The starting design is a 69-residue minibinder modelled against FdhE, a bacterial formate dehydrogenase accessory protein.

Target: MVAKSDWTEGYCPICGKEPKIGEIRKDEEGKRYLFCHQCGFKWYFYRIKCPFCGNDEQQSLAYFEVEGEERYRVDVCNKCWRYIKTVELPKSSEEPNMDVEDIATLHLDMIAYDEGYN

Starting binder: QKRVKIKDKELSAEYFKIIMKAVREFFKKNELKNPKIKRYLREVLERLAKRFPPAEAAQLKKFIEILKQ

Structure prediction before any mutation:
């Protein structure tokens, strides 16, 4: 099944599962793509919107960055208390391996849990 | 959207055990036959090693050397 360019939902268009990690592409003017935790499919999703509950109120959306690790951020929703790790990609970056990136950022999951997100 | 910056600090030995378990499981499951995935993993681990104390970083660097072969 091929995802349509008009897909606007936060869940995977192929299998309906939640995203596990996202990317922000600076060479596409900061567009965000999500990656399915089950099948690894990549799809576009609005950056200022929670993929889990659809909340798009800017004042209730935040993200954490660790000083010295500006490649990563943790996007959080203060309405549903979910989070998603996001890789910020510079221009001309190769497509990341998101299984590797997920492993490399386990400490960010711990930070999110310590702040009350899941 | 509010940005929150967290101060840099060394990752703990507890995190090292957790991360290394995940890295070893990924290595076994994938057999690392794909040279692009192997190179990507090596590059990510090189960045990660900078976040650990010397003893843990040295263990990561040994694993990274295996990935260069």
């Amino acid at each position: 099944m091929v995802a349509k360019s008009d897909w606007t939902e936060g869940y995977c268009p192929i299998c309906g599962k939640e995203p596990k990690i996202g990317e922000i592409r600076k060479d596409e003017e900061g567009k965000r793509y999500l990656f399915c935790h089950q099948c690894g499919f990549k799809w576009y999703f609005y950056r200022i919107k929670c993929p889990f509950c659809g909340n798009d109120e800017q004042q209730s959306l935040a993200y954490f960055e660790v000083e010295g690790e500006e490649r990563y951020r943790v996007d959080v929703c203060n309405k549903c208390w979910r989070y998603i790790k996001t890789v910020e990609l510079p221009k001309s970056s190769e497509e990341p391996n998101m299984d590797v990136e997920d492993i490399a950022t386990l400490h960010l999951d711990m930070i999110a849990y310590d702040e009350g997100y899941n | 959207q509010k940005r929150v910056k967290i101060k840099d600090k060394e990752l703990s030995a507890e995190y090292f055990k957790i991360i290394m378990k995940a890295v070893r499981e990924f290595f076994k499951k994938n057999e690392l036959k794909n040279p692009k995935i192997k190179r990507y993993l090596r590059e990510v681990l090189e960045r990660l090693a900078k976040r650990f104390p010397p003893a843990e970083a040295a263990q990561l660097k040994k694993f990274i050397e295996i990935l260069k072969q």

The binder's first strand pairs with the target's strand around Leu61 to Glu65, while two binder helices cover the target's helical stretch from Asp99 to Met110 and nearby loops. All structures and binding effects here are predicted, not measured. Each mutant is made from the baseline, the best design so far, and compared with it.

## Mutant 1

What does p.Ile6Leu/p.Tyr15Phe/p.Ile37Thr do? Computed binding is about level, so the baseline stays. Leu6 keeps the strand pairing but loses the target's Val66, while Phe15 keeps the target's Met110 but loses His107. Position 37, in the second helix, remains peripheral. The individual effects cannot be separated.

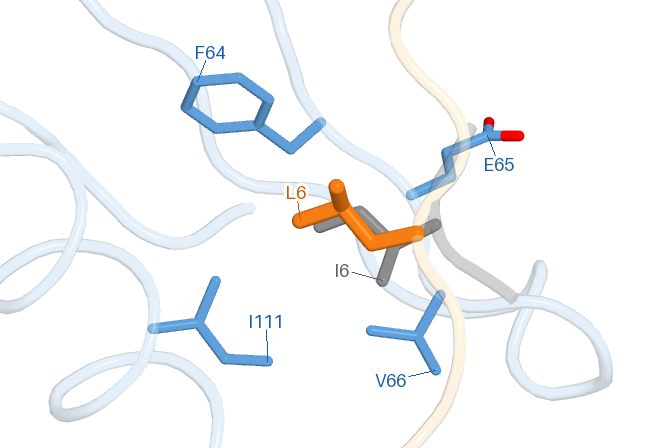
Edit p.Ile6Leu near target Phe64, Glu65, Val66 and Ile111, with the old side chain gray, the new orange and target residues blue. These views use one predicted model apiece and draw its polar contacts as dashes; the text goes by what most predictions agree on, which may be fewer bonds.

## Mutant 2

How does p.Lys5Pro/p.Lys7Asn/p.Arg47Lys fare? It is expected to reduce affinity and is dropped. No reliable binding arrangement emerges, leaving the new contacts unknown. Both original lysines only grazed the target, whereas Arg47 lay against target Arg71. Proline might disturb the strand, but no edit can be singled out.

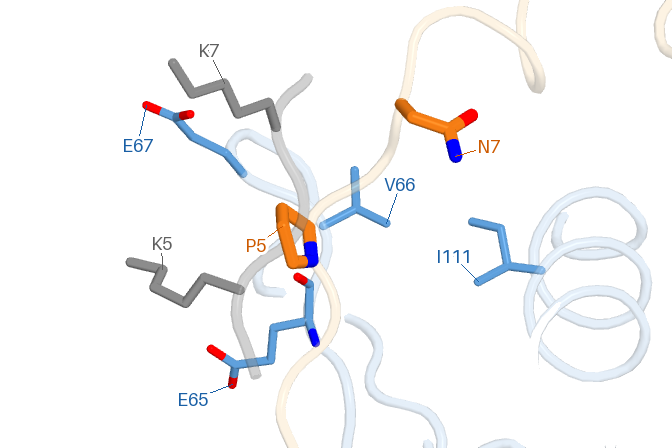
Edits p.Lys5Pro/p.Lys7Asn, overlaid on the earlier pose, near target Glu65, Val66, Glu67 and Ile111.

## Mutant 3

Does p.Lys2Phe matter? Predicted affinity hardly moves, and the baseline stands. Either residue hydrogen-bonds to target Leu61 and Tyr63 through its backbone, which probably explains the tolerance.

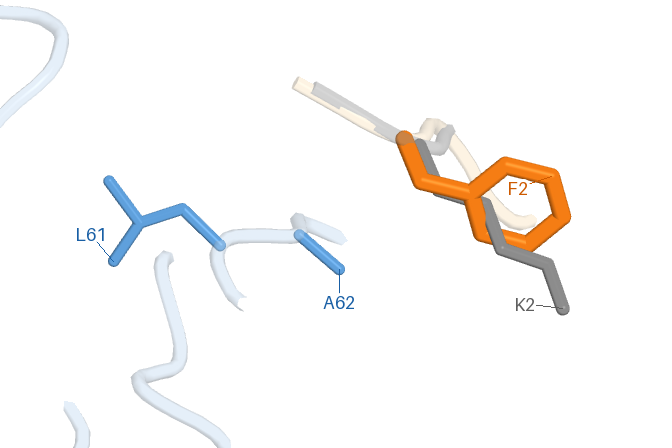
Edit p.Lys2Phe beside target Leu61 and Ala62.

## Mutant 4

What follows from p.Arg47Met? Computed binding goes down, and the edit is discarded. Methionine removes a positive charge near target Arg71, which might seem helpful, yet the mutant cannot be placed with confidence. The old contacts do not explain why.

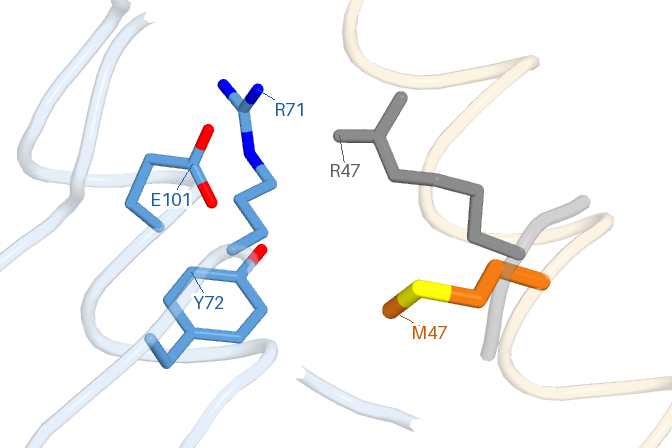
Edit p.Arg47Met, overlaid on the earlier pose, near target Arg71, Tyr72 and Glu101.

## Mutant 5

What is the effect of p.Leu11Val? Modelled binding is essentially unchanged, so leucine stays. The shorter loop residue all but leaves target His107. New contacts elsewhere, including a hydrogen bond from binder Tyr15 to target Asp114, may compensate.

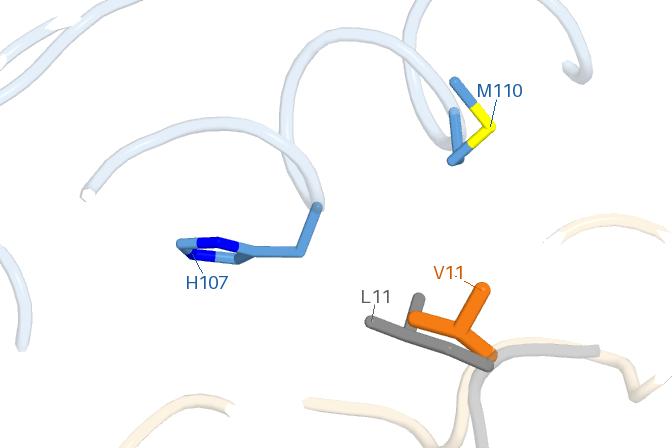
Edit p.Leu11Val near target His107 and Met110, with the old binder overlaid on the new pose.

## Mutant 6

How does p.Leu48Tyr compare? It is expected to enhance affinity and becomes the baseline. In the second helix, leucine scarcely reached target Ala104. Tyrosine rests against the target's Ala104 and His107, hydrogen-bonding to His107 and to the backbone of Ile103, Ala104, Leu106 and His107. Its ring probably fills unused space while delivering a hydroxyl to polar partners.

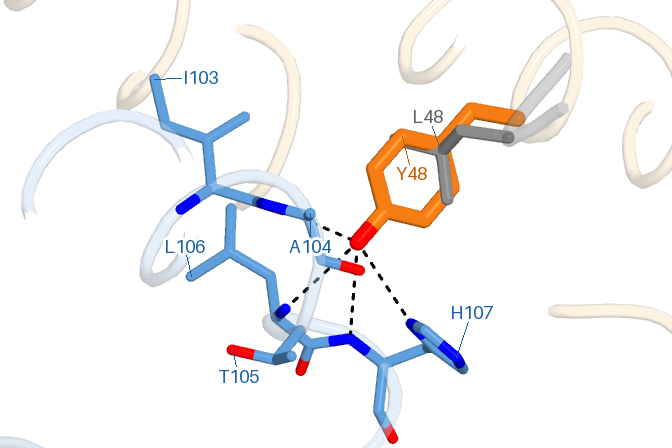
Edit p.Leu48Tyr beside target Ile103 to His107, with the old binder overlaid on the new pose.

## Mutant 7

What comes of p.Val4Thr? Computed binding holds steady, and the edit is not kept. Threonine gives up valine's contact with target Phe64 but preserves the backbone bonds to target Tyr63 and Glu65. Both side chains are beta-branched and suit a strand.

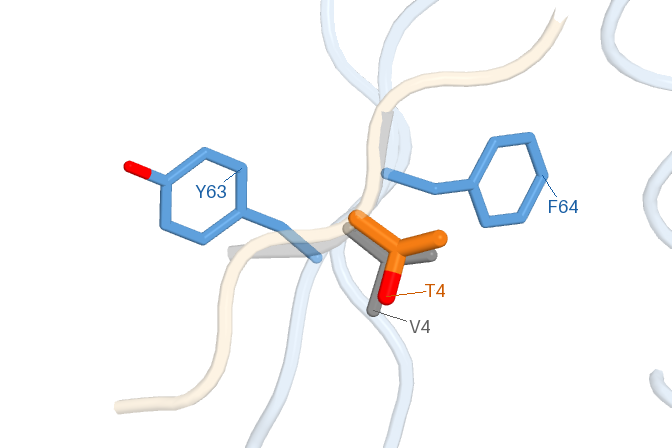
Edit p.Val4Thr beside target Tyr63 and Phe64.

## Mutant 8

Where does p.Gln1Met/p.Ile18Trp/p.Phe26Arg lead? Predicted affinity falls, leaving the baseline in place. Met1 loses glutamine's hydrogen bond to target Asp75. In the first helix, Trp18 touches target Leu106 instead of Met110, and Arg26 trades the target's Asp99 and Val100 for a salt bridge with Asp102. Any of these could contribute.

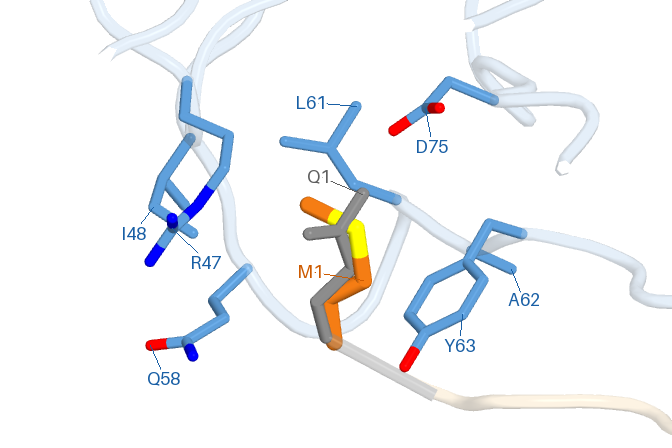
Edit p.Gln1Met near target Ile48, Leu61, Ala62, Tyr63 and Asp75.

## Mutant 9

What does p.Tyr15Phe do alone? Computed binding goes up, and this mutant is the new baseline. Tyrosine hydrogen-bonded to the target's Asp114 and Met110 backbone. Phenylalanine cannot, but its contact extends from target Met110 to Leu106 and His107, suggesting that nonpolar fit matters more here. The same edit brought no net gain in mutant 1, with different companions and before Tyr48.

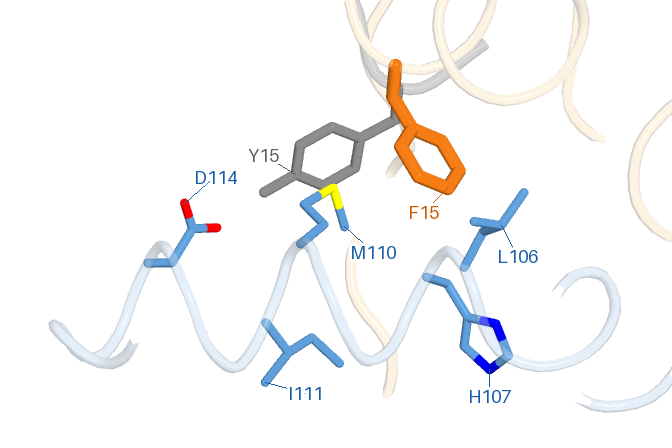
Edit p.Tyr15Phe near target Leu106, His107, Met110 and Asp114.

## Mutant 10

Does p.Lys5Leu make a difference? Hardly any is predicted, so lysine remains. Leucine lies against target Glu65 and Glu67, where lysine made only glancing contact, but acidic neighbours probably offer it little.

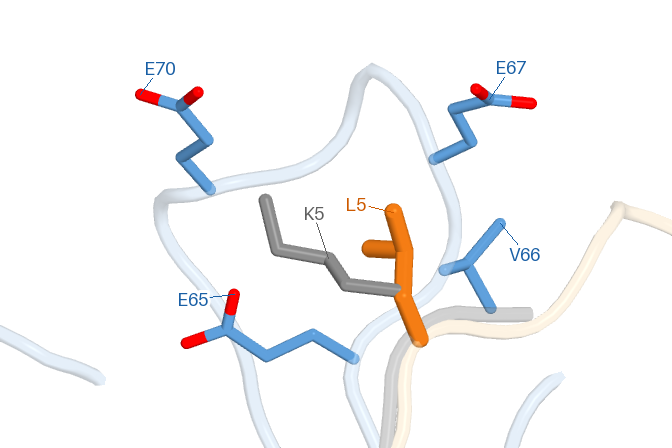
Edit p.Lys5Leu near target Glu65, Glu67 and Glu70.

## Mutant 11

What happens with p.Phe26Val? The edit is expected to reduce affinity and is set aside. The ring spanned target Asp99, Val100 and Ile103, whereas valine reaches only Ile103. Reduced bulk or valine's weak helix preference may be responsible.

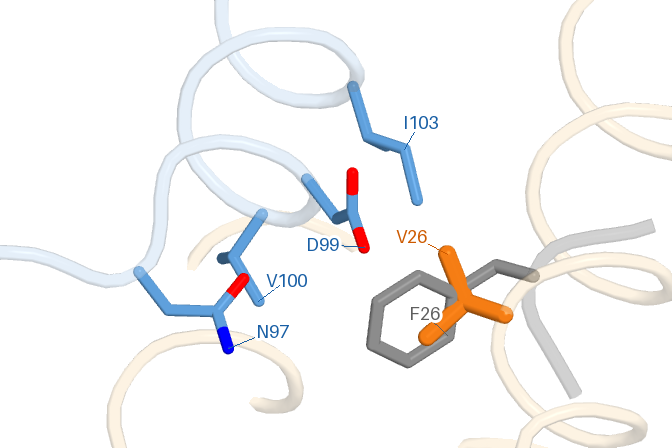
Edit p.Phe26Val near target Asp99, Val100 and Ile103.

## Mutant 12

And p.Leu41Ile? Computed binding goes down, so leucine is retained. Isoleucine keeps target Val100 but loses Ile103. With size unchanged, branching closer to the second helix's backbone probably fits this patch less well.

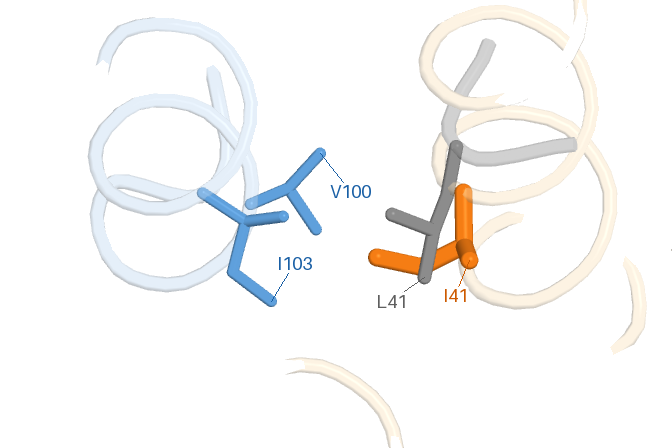
Edit p.Leu41Ile beside target Val100 and Ile103.

## Mutant 13

How does p.Lys2Arg/p.Phe26Trp/p.Tyr40Gln perform? Predicted affinity rises, and all three edits enter the baseline. Arg2 preserves the strand pairing. Trp26 touches only target Ile103, as valine did, so that narrower contact alone need not be costly.

In the second helix, Tyr40 contacted target Tyr72, Val100 and Ala104. Gln40 instead hydrogen-bonds to the target's Glu94 and the backbone of Glu95 and Asn97, while binder Arg39 regains a salt bridge to Glu94. Engaging this polar loop plausibly helps, though no edit is isolated.

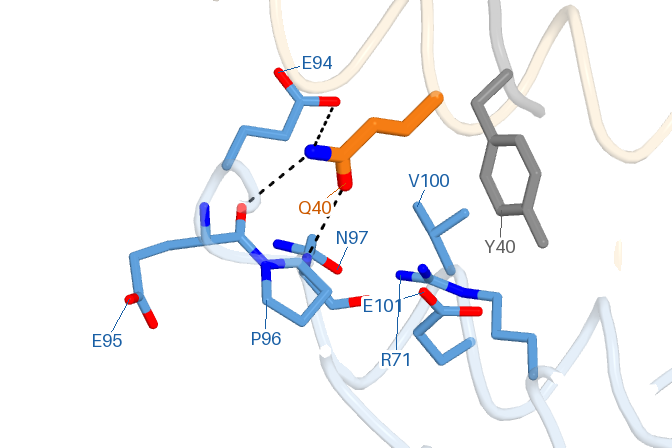
Edit p.Tyr40Gln near target Glu94 to Asn97, Val100 and Glu101.

## Mutant 14

What about p.Lys9Arg? Computed binding stays much the same, as does the baseline. This loop residue keeps its contact with target Ile111 and its salt bridge to Asp114. An added bridge to target Glu115 brings no evident benefit, perhaps because water competes for it.

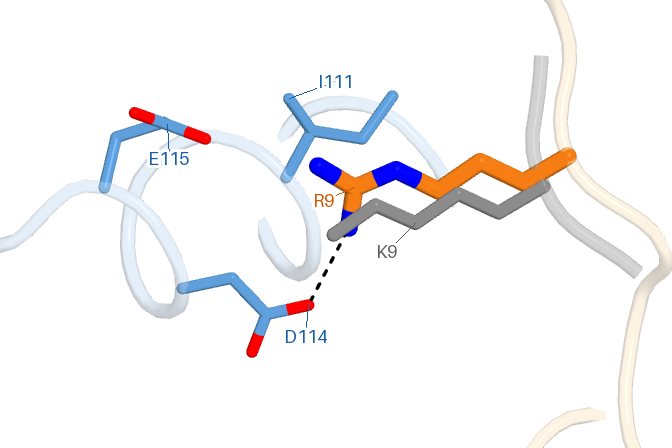
Edit p.Lys9Arg near target Ile111, Asp114 and Glu115.

## Mutant 15

What results from p.Phe15Trp? Expected affinity is similar, and phenylalanine stays. Tryptophan keeps target Met110 but exchanges Leu106 and His107 for Asp109. Binder Ile19 and Leu11 pick up the vacated residues, possibly evening things out.

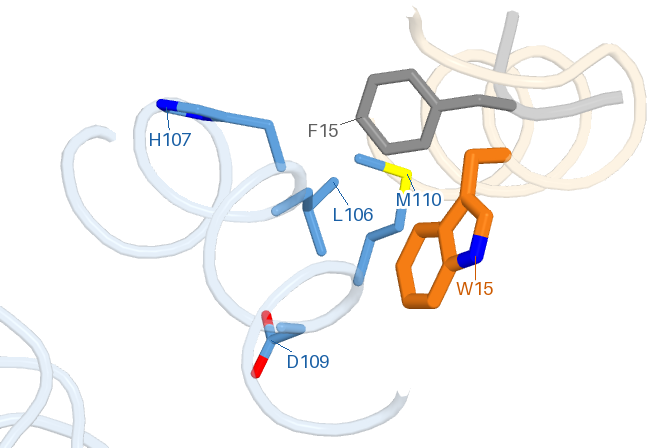
Edit p.Phe15Trp near target Leu106, His107, Asp109 and Met110.

## Mutant 16

Does p.Gln1Pro change anything? Modelled binding is about even, so the edit is not adopted. Proline forfeits hydrogen bonds to target Arg73 and Asp75, but keeps the other contacts and adds target Gln58. Those bonds appear dispensable.

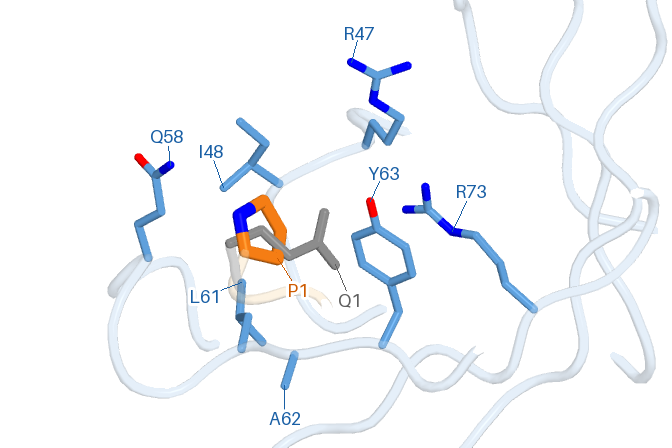
Edit p.Gln1Pro near target Ile48, Gln58, Leu61, Tyr63 and Arg73.

## What FdhE wants from a binder

The best design is mutant 13, carrying p.Lys2Arg/p.Tyr15Phe/p.Phe26Trp/p.Tyr40Gln/p.Leu48Tyr. Its interface is modelled with confidence, and it is predicted to bind far better than the starting design.

Final binder: QRRVKIKDKELSAEFFKIIMKAVREWFKKNELKNPKIKRQLREVLERYAKRFPPAEAAQLKKFIEILKQ

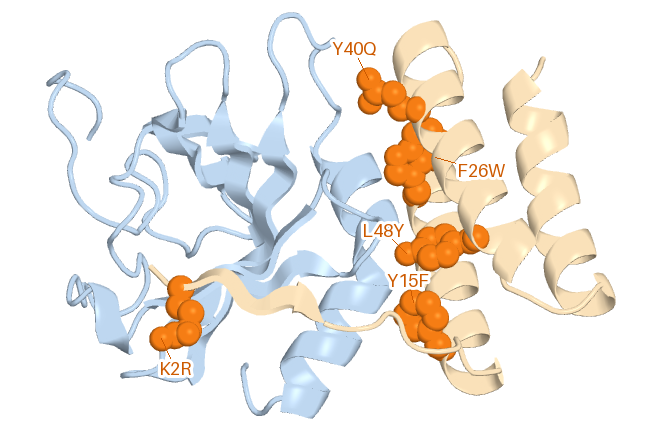
The final complex, with the target pale blue, the binder pale orange and side chains that differ from the start as orange spheres.

The predictions favor a binder strand whose positions 2, 4 and 6 pair with the target's backbone from Leu61 to Glu67, with some freedom in side chains. Against the target's helix, they favor Tyr48 for its ring and hydroxyl, phenylalanine or tryptophan at binder position 15 by target Met110, a large aromatic at 26 by target Ile103, and leucine at 41 by target Val100. Around the edges, they favor a basic residue at 9 facing target Asp114 and, tentatively, Arg39 and Gln40 facing the target's Glu94 loop.

They argue against valine at binder position 26, isoleucine at 41 and replacing Arg47, particularly with methionine. Extra salt bridges or hydrogen bonds alone do not guarantee better computed binding.